Q: Here is the target, a secretion system C-terminal sorting domain-containing protein from Allomuricauda: MKKIYFVLLMALPLFSYGQDLVTVNNEPVQELKGFKMYPNPAYGSEVYITTETNGTKDVKVYDVFGEVVLTKRISTNTLDISRLVPGVYVLQVTERKKTMTRKLVVK

And here is the starting antibody Fv: VH: QVQLVQSGAEVKKPGSSVKVSCKASGGTYTNYVISWVRQAPGQGLEYLGWIRPTTGSTKYNEKFKGRVTITADKSTSTAYMELSSLRSEDTAVYYCARLDENFEEFGVTFYWGQGTMVTVSS VL: DVVMTQSPLSLPVTLGQPASISCRSSQSFPEDIAEFYMYWFQQRPGQSPRRLIYKVSTLDSGVPDRFSGSGSGTDFTLKISRVEAEDVGVYYCMQLLQFPYTFGQGTKLEIK

The two are predicted to dock like this:
Amino acid sequence: MKKIYFVLLMALPLFSYGQDLVTVNNEPVQELKGFKMYPNPAYGSEVYITTETNGTKDVKVYDVFGEVVLTKRISTNTLDISRLVPGVYVLQVTERKKTMTRKLVVK
Amino acid sequence: QVQLVQSGAEVKKPGSSVKVSCKASGGTYTNYVISWVRQAPGQGLEYLGWIRPTTGSTKYNEKFKGRVTITADKSTSTAYMELSSLRSEDTAVYYCARLDENFEEFGVTFYWGQGTMVTVSS
Amino acid sequence: DVVMTQSPLSLPVTLGQPASISCRSSQSFPEDIAEFYMYWFQQRPGQSPRRLIYKVSTLDSGVPDRFSGSGSGTDFTLKISRVEAEDVGVYYCMQLLQFPYTFGQGTKLEIK
């Protein structure tokens, strides 16, 4: 069974196109409620990703060329970014079949 | 200093293939791709695809329907672009470009080769 | 594919006068990341392209401050406050938002 991903709003559906695209779903209103990612810019080796649910999250990190450079499943609110060189990234975070994207700046 | 030197001009017949090389030197970043862009005479720029030499990962413009193959040889710091089933409309200057994600600029830095003219004529 | 549409395609300008080049995208650039995906290139006659402006408005090294870039969403602009003879060439906008990466058609700037 193939899932159809709605990465966004409108103009950003393609940030996840390097893999299976997200399922058709009942959102744009199904963005992750309470989503926060900090610090951003990130100067250290970790970022925190929180939501109202704070459940297990599947995280994909894309570089500026659209290639996945980090894939992690996290059950805490902490993502280890120590392998990311300084630059601009797009994070795709999926929690309970809902997906959110955000720009991450690593310094 | 990054420098990209491409192989020389080629004259090809329709239906044949061409393989253009791009030898890179210099550069301090490990997070980069080698791209291929072409320009038909008097026309604009058209992106063919890229390779990440460190992993071998590639991405291709679907317009070329699998006619383009991009490879890299890390031991020689050389990338290659092969375009098959050539047509007269493939006549163009073919550029390689190194695209570095530069954290100091928070952008992409482009280093271009000198271009390789490929002429397809019967 | 994201289509980048430039206007005008031919731009004859008197020396010392301003020039303006418009680039419109078929897809909106998201506000928080647009600056990382929008570029302008200059291609002088017989040369490879050269990055002129990156991040919508940031001038590349060695680019005179008479050049400026601006825009958001779908509409972007390159301006030259006072055109000089060395500015002759073709100017391209480029998007890195979505593969395949695409260029505008080019604007040929000439001194009239």

How does it sit?

A: Nothing here is measured; structures and outcomes alike are predictions. Binder residues carry H: or L: for the heavy or light chain, numbered sequentially along each, while target residues have no prefix.

H:Val33, H:Trp50, H:Leu99 and H:Val108 gather around Phe65 in a target loop, and H:Arg52 forms salt bridges with Asp63 and Glu67. From CDR-H3, H:Phe103 lies against Pro86 and Gly87, and H:Phe106 against Val88 and Val105. CDR-L1 meets the strand residues Val88 and Lys103.

Q: Does H:W50R weaken the interaction?

A: No, the predicted interaction is essentially unaffected. The CDR-H2 tryptophan rests on Phe65 and Glu67, but the arginine variant cannot be placed reliably, so the result is uncertain and unexplained. Tryptophan stays.

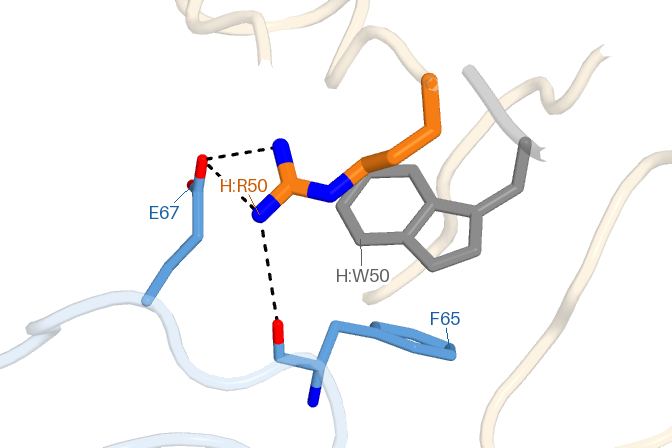
H:W50R is shown with Phe65 and Glu67, the old side chain gray, the new one orange and target residues blue. Throughout, dashed lines are the polar contacts of just the one model drawn; some don't hold up in repeat predictions, and the text doesn't count them.

Q: Does H:F106E reduce the binder's hold?

A: No, the modelled hold becomes firmer. The binder shifts, and glutamate keeps the ring's contact with Val88 but not Val105. Since less packing accompanies a better result, the bulky ring may fit poorly against these strands. This becomes the working design.

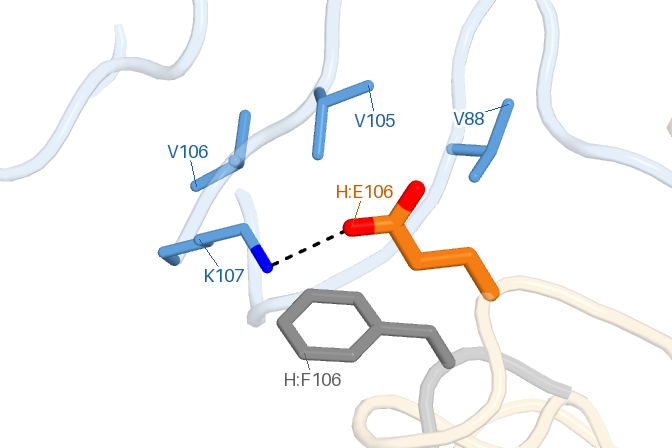
H:F106E is shown with Val88, Val105, Val106 and Lys107.

Q: Is it true that H:S57N would leave binding unaffected?

A: Yes, essentially no change is predicted. Both small polar side chains hydrogen-bond to Glu67 from CDR-H2 despite a shift in pose, which may make them interchangeable. Serine stays.

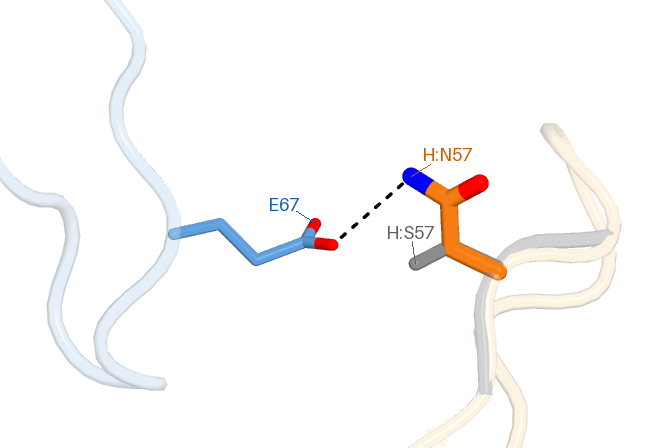
H:S57N appears beside Glu67, with the old binder laid onto the new pose.

Q: Summarise the binding consequence of H:E106G.

A: Unaltered predicted binding, so glutamate remains. Glycine gives up the Val88 contact and makes no lasting replacement. This suggests that the earlier gain comes more from removing phenylalanine than from adding charge.

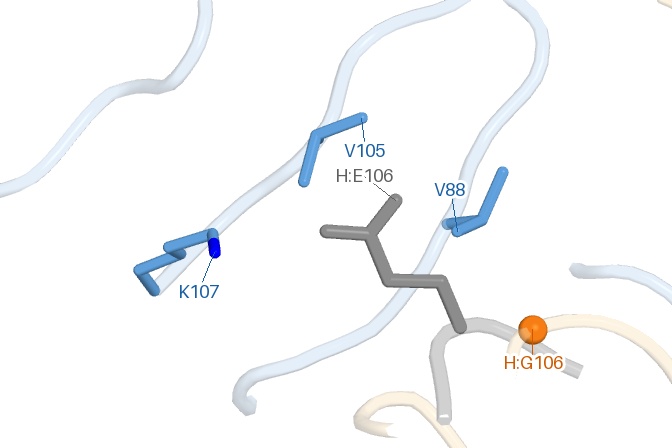
H:E106G is shown with Val88, Val105 and Lys107.

Q: Is L:Q98R worse at binding than the working design?

A: No, it is computed to be equivalent, and is set aside. The CDR-L3 glutamine grazes Pro13, while arginine, in a shifted pose, brushes Val22 and Thr23. Such faint contacts probably contribute little.

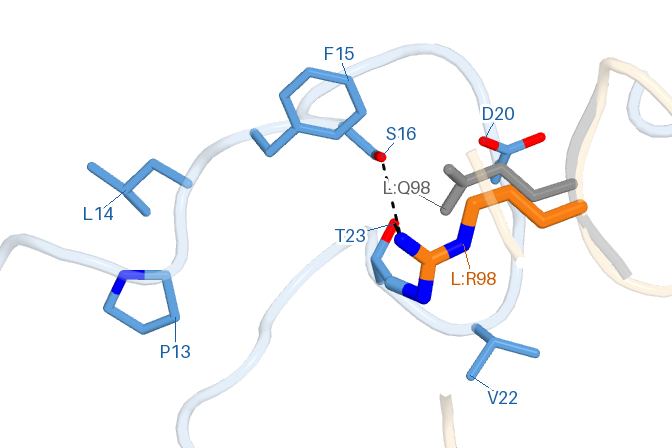
L:Q98R is shown with target residues including Pro13, Val22 and Thr23.

Q: Does L:S28Q weaken the interaction?

A: No, the modelled interaction is much the same. Serine in CDR-L1 only skims Asn26, and the longer glutamine finds no stable partner, so little seems to be at stake. Serine stays.

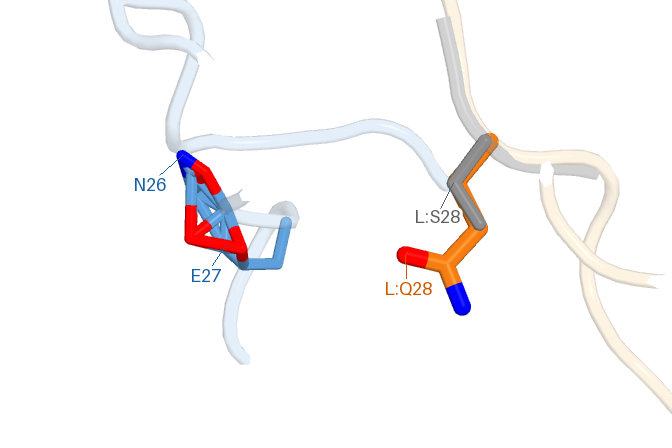
L:S28Q appears near Asn26 and Glu27, with the old binder laid onto the new pose.

Q: Does H:E106D loosen the hold on the target?

A: Yes, the predicted hold is reduced, and glutamate is kept. Both acids touch Val88, so the contacts do not explain the drop. As glycine is tolerated, the shorter aspartate may impose a penalty, perhaps by holding its charge too near a nonpolar surface.

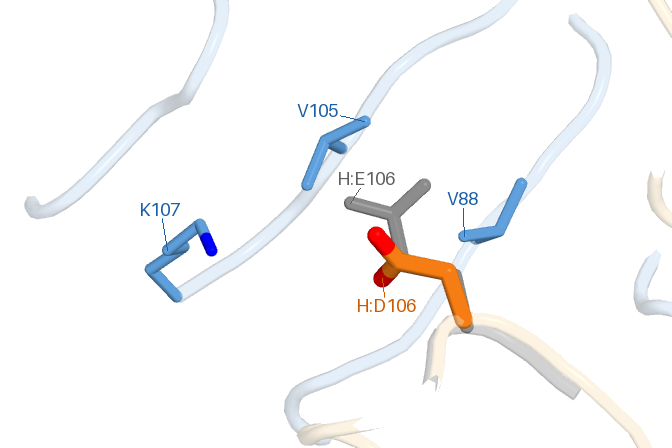
H:E106D is shown with Val88, Val105 and Lys107.

Q: Would L:Q98S leave binding unaffected?

A: Yes, expected binding is essentially unchanged. A glancing contact with Pro13 gives way to one with Leu14. Glutamine, arginine and serine fare alike, suggesting little preference for size or charge here. Glutamine stays.

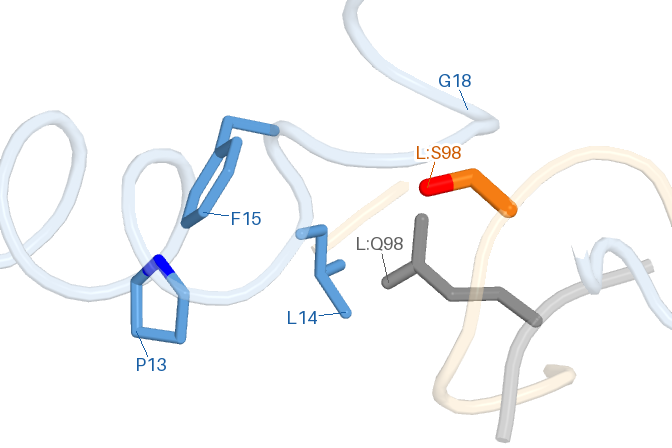
L:Q98S is shown with Pro13, Leu14, Phe15 and Gly18.

Q: What does H:Y32R do to binding?

A: Predicted binding is unaltered, and tyrosine stays. Either side chain at this CDR-H1 position hardly reaches Phe65, so arginine probably has little chance to stack its charge against that ring.

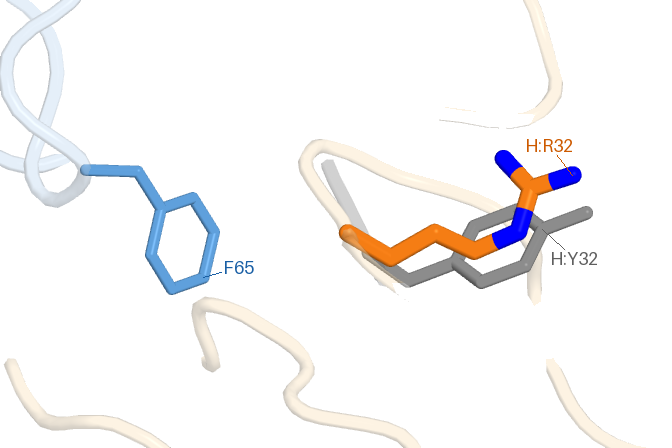
H:Y32R is shown with Phe65.

Q: Is H:F103I a worse binder than the working design?

A: No, it is predicted to be better. In the working design, phenylalanine touches Pro86 and Lys107. Isoleucine keeps both and adds Gly87. As the binder resettles, H:Glu106 meets Val105, L:Asp32 meets Arg102 and L:Phe36 meets Val90. The smaller, branched side chain may let both chains sit more snugly. The swap joins H:F106E in the working design.

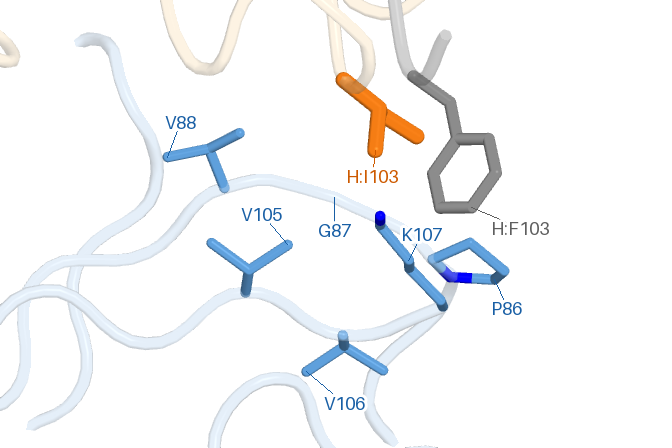
H:F103I is shown with target residues including Pro86, Gly87 and Lys107.

Q: Does H:V33A weaken the interaction?

A: Yes, it weakens the computed interaction. Alanine in CDR-H1 still touches Phe65, but the pose moves, and H:Val108 loses that ring while H:Arg52 gains it. Valine's extra methyl groups may help keep the hydrophobic pocket in shape. Valine stays.

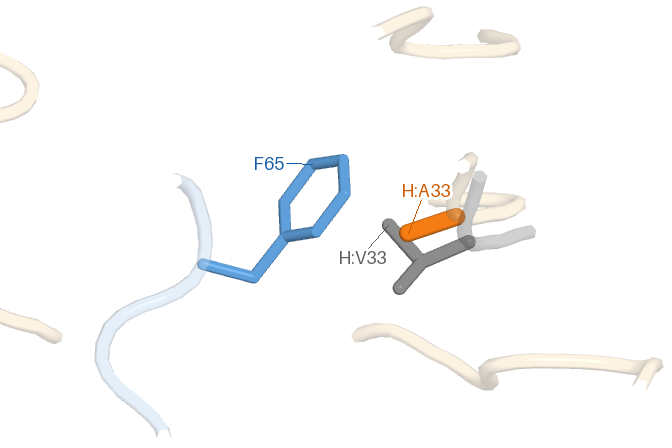
H:V33A is shown with Phe65.

Q: Does L:Y37W reduce the hold?

A: No, the predicted hold is unaffected. Both aromatic side chains lie against Val90 from CDR-L1, and the larger one seems to be accommodated without benefit. Tyrosine remains.

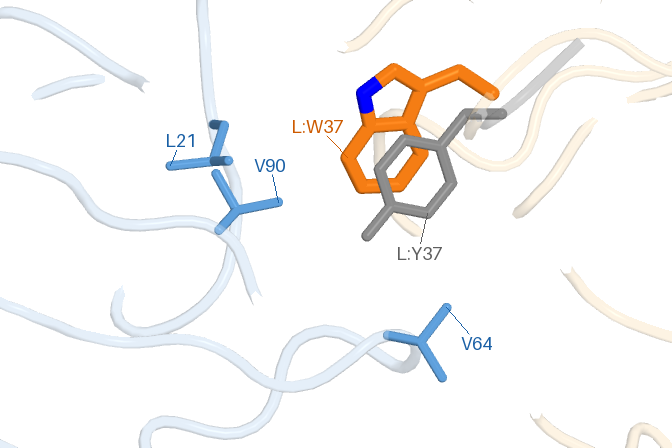
L:Y37W appears with Leu21, Val64 and Val90, with the old binder laid onto the new pose.

Q: Is it true that H:V33L would leave binding as it is?

A: No, binding is expected to drop. Leucine still contacts Phe65, but the binder shifts. H:Asn31 leaves Phe65, and Glu67 loses its salt bridge with H:Arg52 and its hydrogen bond with H:Ser57. A new salt bridge from H:Lys59 to Glu67 and a hydrogen bond from L:Tyr37 to the Asp63 backbone apparently do not compensate. With both smaller and larger side chains faring worse, valine seems to match the space, and it stays.

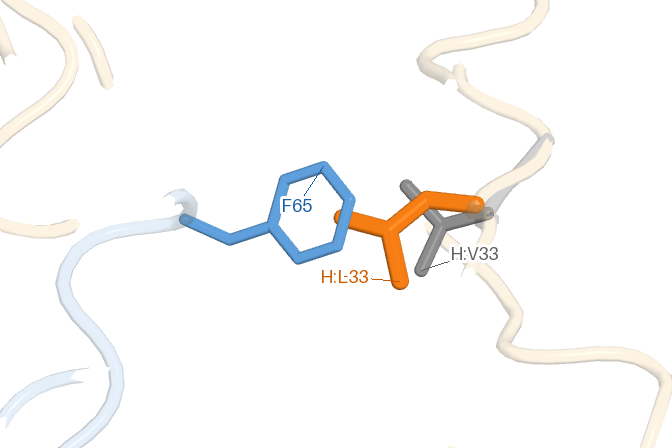
H:V33L appears beside Phe65, with the old binder laid onto the new pose.

Q: Summarise the effect of L:F36I.

A: Enhanced predicted binding. The CDR-L1 phenylalanine contacts Val64, Val88, Val90 and Lys103, whereas isoleucine keeps only Val88 and Lys103. In the altered pose, H:Trp50 also parts from Glu67, L:Asp32 loses its packing against Arg102, and L:Ile33 leaves Lys103. However, L:Glu35 gains a salt bridge with Lys103. Removing the ring may permit a charge pairing that outweighs the lost packing. The working design takes this swap.

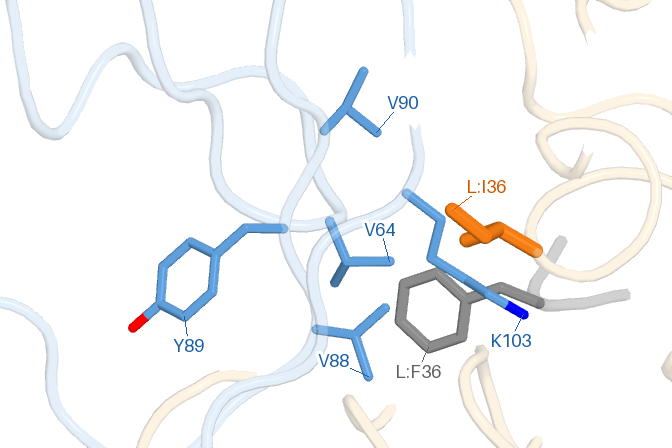
L:F36I is shown with Val64, Val88, Tyr89, Val90 and Lys103.

Q: Is L:Y37F worse than the working design?

A: No, it is modelled as equivalent. Losing the hydroxyl removes a hydrogen bond to the Val64 backbone, but the ring still covers Val64 and Val90, and H:Asn31 gains a hydrogen bond to Asp63. Together with the tryptophan variant, this suggests that the hydroxyl is dispensable. Tyrosine stays.

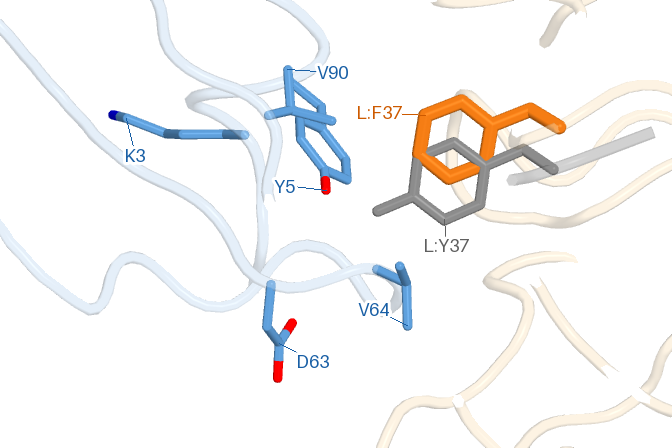
L:Y37F is shown with target residues including Asp63, Val64 and Val90.

Q: Does L:Q27W weaken the interaction?

A: No, the predicted interaction is essentially unaffected. Glutamine in CDR-L1 grazes Val7, while tryptophan settles against Val24 and Asn25. L:Asp32 also gains packing with Arg102 and a hydrogen bond to the Lys103 backbone. Why these additions bring no benefit is unclear, and the swap is left out.

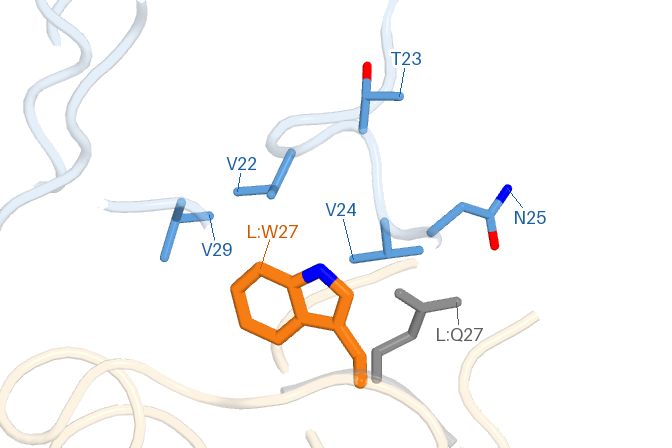
L:Q27W appears near target residues including Val24 and Asn25, with the old binder laid onto the new pose.

Q: Which design is best overall?

A: H:F103I/H:F106E/L:F36I, which has a confidently modelled interface and is predicted to bind far better than the start.

Its sequence is: VH: QVQLVQSGAEVKKPGSSVKVSCKASGGTYTNYVISWVRQAPGQGLEYLGWIRPTTGSTKYNEKFKGRVTITADKSTSTAYMELSSLRSEDTAVYYCARLDENIEEEGVTFYWGQGTMVTVSS VL: DVVMTQSPLSLPVTLGQPASISCRSSQSFPEDIAEIYMYWFQQRPGQSPRRLIYKVSTLDSGVPDRFSGSGSGTDFTLKISRVEAEDVGVYYCMQLLQFPYTFGQGTKLEIK

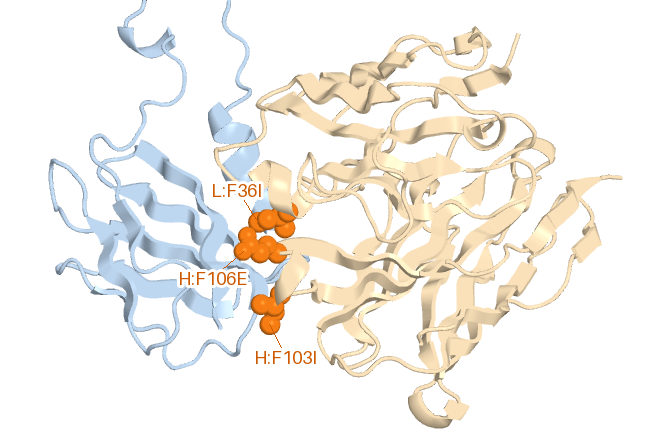
The whole final complex is shown with the target pale blue, the binder pale orange and side chains that differ from the start as orange spheres.

Q: What does this target want from a binder?

A: The predictions favor a hydrophobic pocket for Phe65, built from H:Val33, H:Leu99 and H:Val108, with valine preferred at H:33. Complementary charges flank it in the best design: H:Arg52 pairs with Asp63 and Glu67, L:Asp32 with Arg102, and both L:Glu35 and H:Glu106 with Lys103. H:Glu101 hydrogen-bonds to the Val88 backbone. Of these charged positions, only H:106 is varied, and glycine matches glutamate there in an earlier design.

Along Pro86, Gly87 and Val88, the predictions favor isoleucine at H:103 and L:36, while any of the aromatic rings tried serves at L:37. They disfavor phenylalanine at H:103, H:106 and L:36, aspartate at H:106, and alanine or leucine at H:33. Swaps at the fringe offer little predicted gain, even when they add contacts.